Student: The target is acyl carrier protein 2 from Gammaproteobacteria: MDDIETRVRKLVAARFGVEECDIRLDSDFRNDFGAESLEVVELVMALEAEFGVEIADDDAERIETVRQAIDYLEEAVPT

The starting antibody Fv is: VH: QVQLQQSGAELVKPGASVKLSCKASGYGSFNTNMYWVKQRPGQGLEWIGEIDPGTGKTNFNEKFKSKATLTVDKSSSTAYMQLSSLTSEDSAVYYCTRGRIMGYWGQGTLVTVSA VL: DIQMTQSPASLSVSVGETVTITCRASENIGRYLAWYQQKQGKSPQLLVYAVHLLADGVPSRFSGSGSGTQYSLKINSLQSEDFGSYYCQHFSSGSTTFGGGTKLEIK

Predicted structure:
Amino acid sequence: MDDIETRVRKLVAARFGVEECDIRLDSDFRNDFGAESLEVVELVMALEAEFGVEIADDDAERIETVRQAIDYLEEAVPT
Amino acid sequence: QVQLQQSGAELVKPGASVKLSCKASGYGSFNTNMYWVKQRPGQGLEWIGEIDPGTGKTNFNEKFKSKATLTVDKSSSTAYMQLSSLTSEDSAVYYCTRGRIMGYWGQGTLVTVSA
Amino acid sequence: DIQMTQSPASLSVSVGETVTITCRASENIGRYLAWYQQKQGKSPQLLVYAVHLLADGVPSRFSGSGSGTQYSLKINSLQSEDFGSYYCQHFSSGSTTFGGGTKLEIK
């Protein structure tokens, strides 16, 4: 099974139509990929489904970059 | 900005089939599920089904499972819905929309089934 | 399937009044709830998503609230452009369903 970073990169690439290699950890979903606020919410919901976790509203609001998504999931998903 | 452009109005006879189109444009416009919604005159909204444009996988409201067929053409970023065995109950406006949170709607296609 | 019961079915109010529209889900849908506005002859437009987040361009007089199975849309200080129909939608778990709608008319 791919690690969390690899799985997040694949999901982000698919959702925003970018190459995995063009995704940086500091990539901002809105500023770098042109996401609207609702599209960021949809991304968070897709991450919940992919990793089998529930992301609280407060935590979801803090997820604005690829690094933030990975960091949250690394803490929330059991190894 | 995502935009959805639907095909023009259809006047069809009972028993026929019709194929409606929904062309998506804009960055990322065709990278999540496309949804179809029915609205009869003076009535509310009904979800028909959805299609994943990447895999072609569909999911339907049971009410429409035998009525509607959903397909996509990835090269043209166009979703299609075919309605079969038309009756007067199928006379409605049909919308396409993008995403589970339906933030982007087509303008609707009026289908009139008339003997 | 999760059923959405929306009330009232219609409401007659004056400009400047405050309106509350409710939706009840047949089971817990969490934050997977959105509200749509549809003006006569137009496509629906997203108004509120994730229970309380306003779509772009939506005035702050609109607010959403609720949790579990009970949800509300509130319109403070109603404006003439707010008349039309309103629908709630769940998009929890593998399916989606709309509420029956609320027609908001000028008194």

How does it sit?

Tutor: Each chain is numbered sequentially; H: and L: mark the antibody's heavy and light chains, and target residues have no prefix. CDR-H1 meets R15 and F16, CDR-H3 reaches acidic E39 and E42, and the light chain covers hydrophobic L38, V41 and M45, with salt bridges to E48 and D57. All structures and binding effects here are computed estimates, untested by experiment.

Student: What does the first step, H:Y27I with H:R98K, do?

Tutor: The modelled interface holds about level, so the parent sequence stays. H:Y27 in CDR-H1 gives up its hydrogen bond to the F16 backbone, and H:R98 in CDR-H3 its salt bridge to E39. New packing of H:Y104 against E39 may compensate.

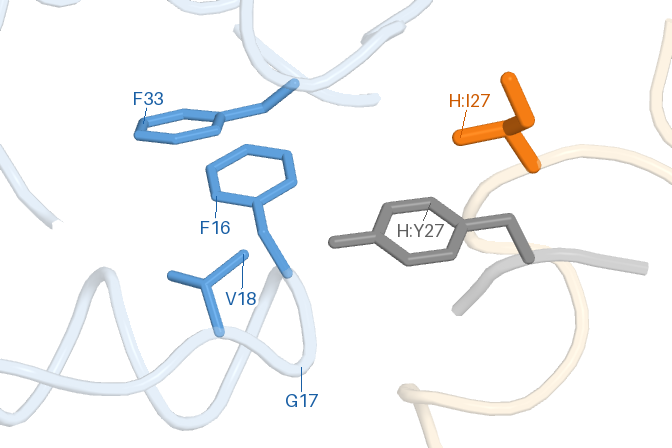
H:Y27I is shown near F16, V18 and F33, with the old side chain gray, the new one orange and target residues blue. Dashes in these pictures mark polar contacts in a single prediction; the description keeps to bonds found in a majority of the models.

Student: And H:N31T, in CDR-H1?

Tutor: It outperforms the parent sequence in silico and is carried forward. Threonine keeps the hydrogen bond to the R15 backbone but packs against F16 instead of R15. Its methyl group plausibly suits that aromatic neighbor.

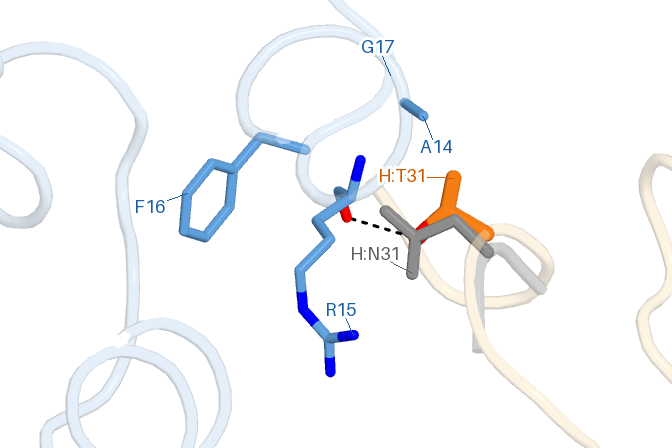
H:N31T is shown with A14, R15, F16 and G17.

Student: What about H:R98K with L:Y49H?

Tutor: The modelled interface deteriorates sharply, and both are dropped. No reliable pose emerges to replace the one where H:R98 pairs with E39 and framework residue L:Y49 covers L38 and V41. Since H:R98K was tolerated earlier, suspicion falls on the smaller, more polar histidine, though it is not tested alone.

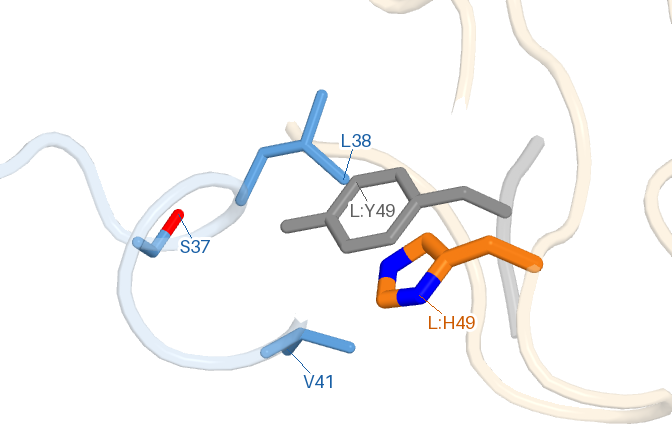
L:Y49H is shown with S37, L38 and V41.

Student: How about H:T32W with H:T55N?

Tutor: The modelled interface improves, and both join the parent sequence. In CDR-H1, threonine only hydrogen-bonded to R15; tryptophan bonds to its backbone and spreads across R15, F16, E42 and L43. H:D52 also gains a salt bridge to R15. Position H:55 in CDR-H2 has no lasting contact either way, so the broad ring is the likelier contributor.

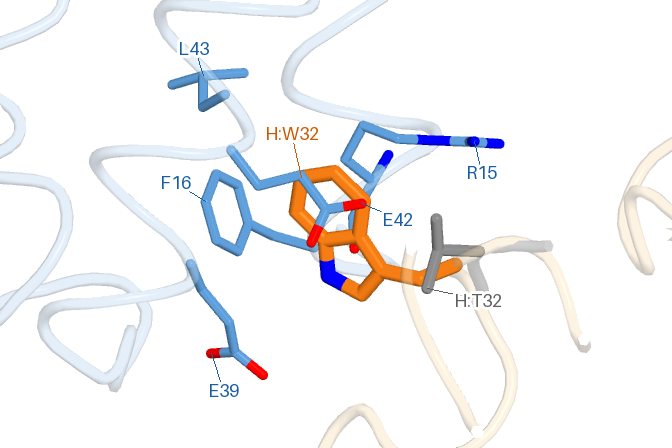
H:T32W is shown with R15, F16, E39, E42 and L43.

Student: What follows from H:I101Y with L:Y32F?

Tutor: This pair underperforms badly in silico and is discarded. The CDR-H3 tyrosine extends packing from E42 to V41 and M45. In CDR-L1, phenylalanine still covers M45 but lacks the hydroxyl that bonded to E48, and the H:D52 bridge to R15 disappears. Those polar losses may outweigh the added packing.

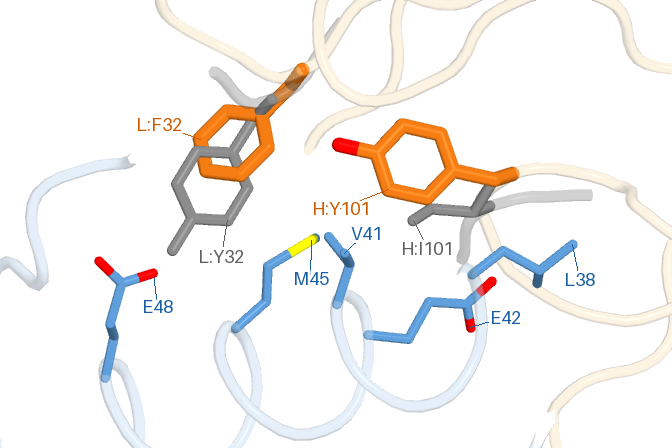
H:I101Y and L:Y32F are shown with L38, V41, E42, M45 and E48.

Student: And H:Y27E with L:Y32V?

Tutor: The modelled interface deteriorates markedly, so neither stays. H:Y27 only grazed the target, and glutamate finds no stable partner. Valine loses the E48 bond and hardly reaches M45, probably the greater cost.

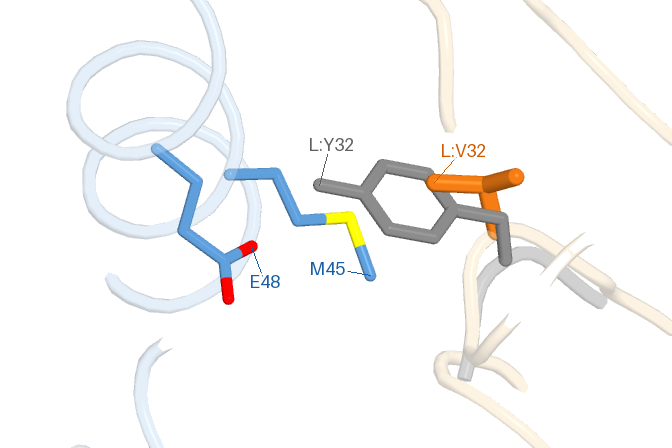
L:Y32V is shown with M45 and E48.

Student: What happens with H:W32R and H:R100Y?

Tutor: In silico they underperform by a wide margin and are set aside. Arginine gains a salt bridge to E42 but abandons F16 and L43 and brings positive charge beside R15, which loses H:D52. The CDR-H3 tyrosine keeps the backbone bond to E42 and adds packing there, so the arginine looks more suspect.

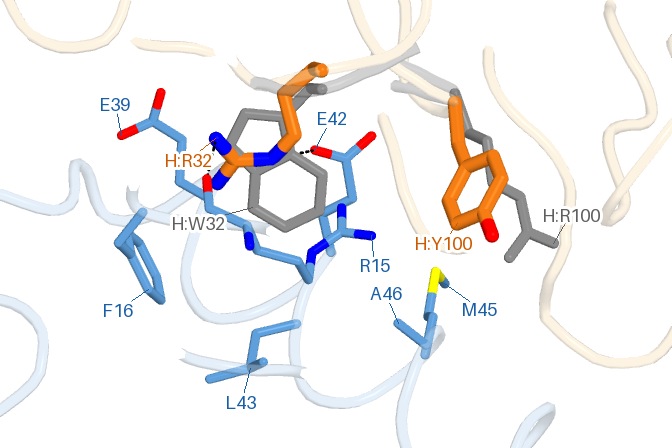
H:W32R and H:R100Y are shown with R15, F16, E39, E42, L43 and M45.

Student: And H:W32K with L:F91A?

Tutor: The modelled interface deteriorates steeply, leaving the parent sequence unchanged. Lysine also pairs with E42, sits near the like-charged R15 and loses tryptophan's F16 and L43 packing. In CDR-L3, alanine scarcely reaches M45, which phenylalanine covered. Either loss could matter.

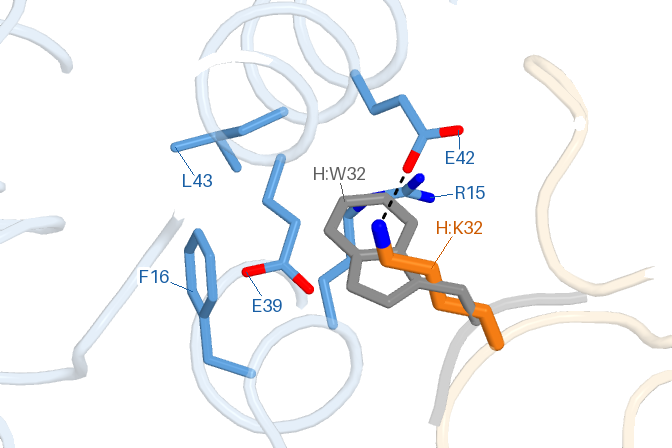
H:W32K is shown with R15, F16, E39, E42 and L43.

Student: What of H:R100A with H:Y104H, both in CDR-H3?

Tutor: Together they outperform the parent sequence in silico and are kept. Alanine preserves the backbone bond to E42, which needs no long side chain, and packs there too. Position H:104 trades L38 packing for a hydrogen bond to loop residue E36, while H:I101 shifts onto L38 and V41. L:D56 also no longer sits near the like-charged E36. The credit cannot be divided.

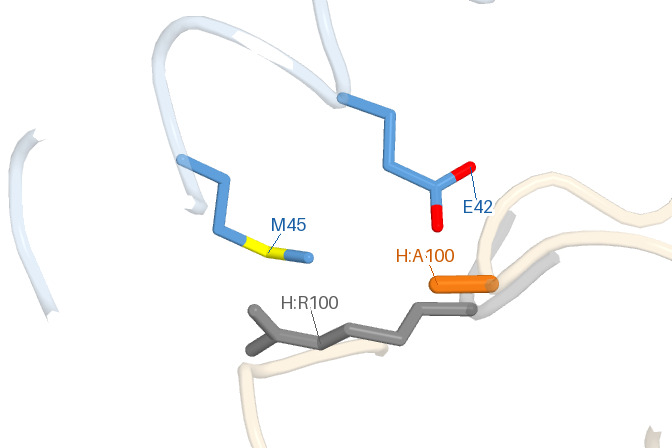
H:R100A is shown with E42 and M45.

Student: What does H:D52S do in CDR-H2?

Tutor: Alone, it underperforms heavily in silico, so aspartate stays. Neutral serine cannot form the salt bridge to R15. H:T31 also loses contacts with R15, and H:W32 leaves L43, suggesting that the charge pair steadies neighboring CDR-H1.

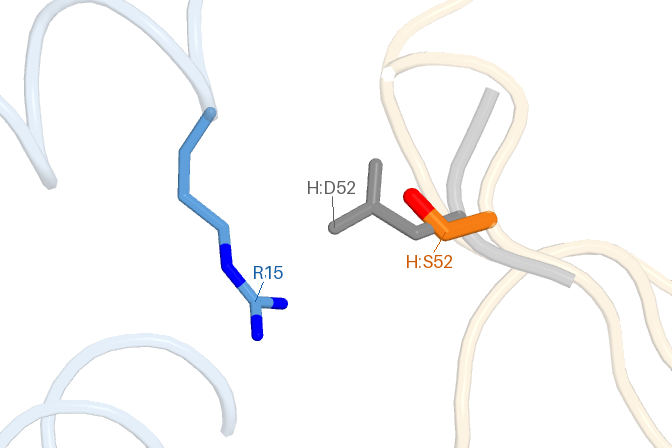
H:D52S is shown with R15.

Student: How do L:Y32R and L:Y49L fare?

Tutor: The modelled interface deteriorates greatly, and both are rejected. Arginine might seem suited to E48, yet it keeps none of tyrosine's contacts with E48 or M45. Leucine retains L38 and V41 but misses S37, and the H:D52 bridge goes too. The emptied L:32 site is a plausible cause.

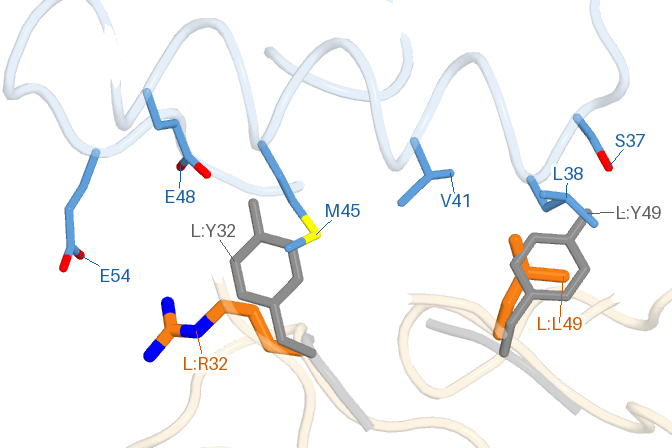
L:Y32R and L:Y49L are shown with S37, L38, V41, M45 and E48.

Student: And L:S92L, in CDR-L3?

Tutor: It performs about the same in silico and is not adopted. Serine only brushed M45, and leucine makes no lasting contact, so the extra hydrophobic bulk apparently goes unused.

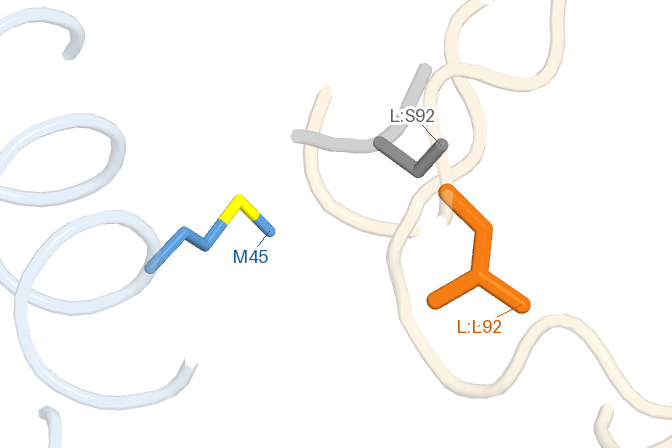
L:S92L is shown with M45.

Student: What about H:G99H, in CDR-H3?

Tutor: It underperforms in silico, so glycine remains. Glycine hardly met E42, whereas histidine packs against L38, E39 and E42 and hydrogen-bonds to E39. These contacts do not explain the decline; perhaps the loop needs glycine's flexibility.

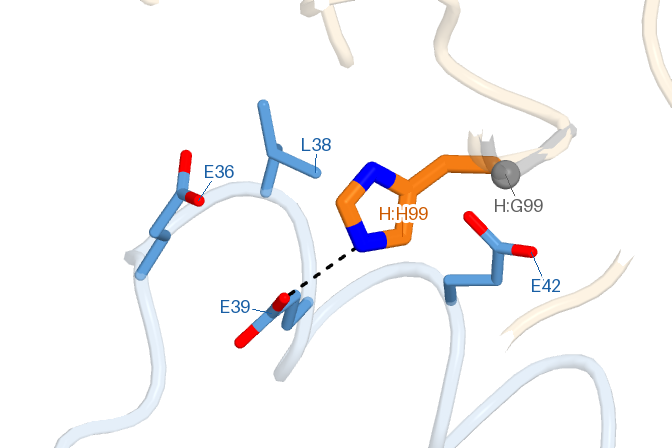
H:G99H is shown with E36, L38, E39 and E42.

Student: And H:W32T with L:S93Y?

Tutor: The modelled interface deteriorates severely, and the pair is dropped. Threonine merely grazes R15, giving up tryptophan's broad footprint, and H:T31 and H:D52 lose contacts with R15. In CDR-L3, serine only brushed M45 and A49, and tyrosine finds no steady partner. Losing the tryptophan probably dominates.

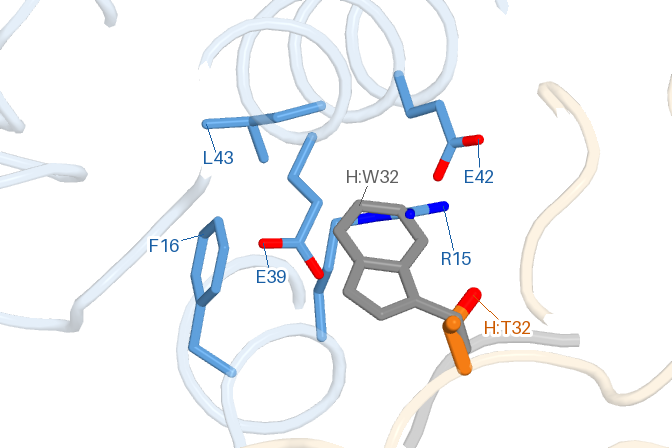
H:W32T is shown with R15, F16, E39, E42 and L43.

Student: What about L:F91V with L:S93Y?

Tutor: This combination outperforms the parent sequence in silico and is retained. Valine still packs against M45, and the tyrosine now hydrogen-bonds to E42 and lies against E42, M45 and A46. The smaller valine may make room for it, or the intact H:W32 may hold the pose; neither mutation is isolated.

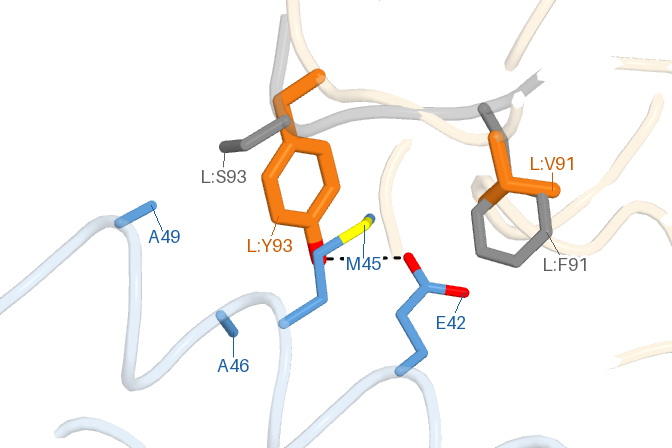
L:F91V and L:S93Y are shown with E42, M45, A46 and A49.

Student: Which design comes out best overall?

Tutor: That last one, which far outperforms the start in silico and has a confidently predicted interface. It carries H:N31T, H:T32W, H:T55N, H:R100A, H:Y104H, L:F91V and L:S93Y: VH: QVQLQQSGAELVKPGASVKLSCKASGYGSFTWNMYWVKQRPGQGLEWIGEIDPGNGKTNFNEKFKSKATLTVDKSSSTAYMQLSSLTSEDSAVYYCTRGAIMGHWGQGTLVTVSA VL: DIQMTQSPASLSVSVGETVTITCRASENIGRYLAWYQQKQGKSPQLLVYAVHLLADGVPSRFSGSGSGTQYSLKINSLQSEDFGSYYCQHVSYGSTTFGGGTKLEIK

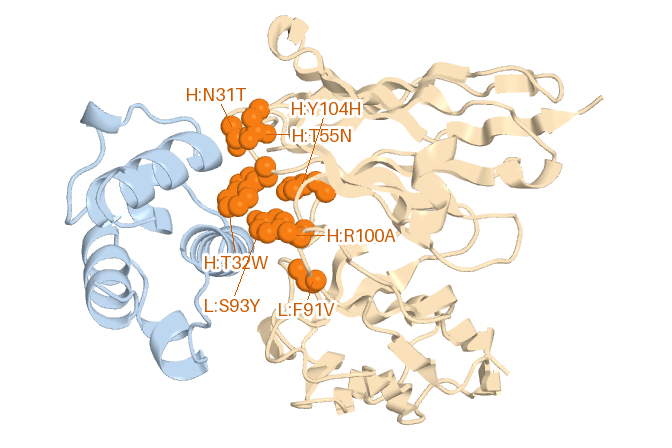
The final complex is shown with the target pale blue, the binder pale orange and side chains that differ from the start as orange spheres.

Student: So what does this target want from a binder?

Tutor: Around R15 and F16, the predictions favor threonine at H:31, a broad aromatic at H:32 and an acid at H:52. Along the helical stretch from L38 to M45, they favor hydrophobic cover from H:I101, L:Y49 and L:V91, with tyrosines at L:32 and L:93 that both pack and hydrogen-bond to glutamates. H:R98, H:H104 and L:R31 meet the surrounding acids, while alanine suffices at H:100.

The predictions argue against removing the H:D52 charge or enlarging H:G99 to histidine. From paired mutations only, they also discourage replacing either light-chain tyrosine at L:32 or L:49, or putting a small or positive residue at H:32, even on so acidic a target.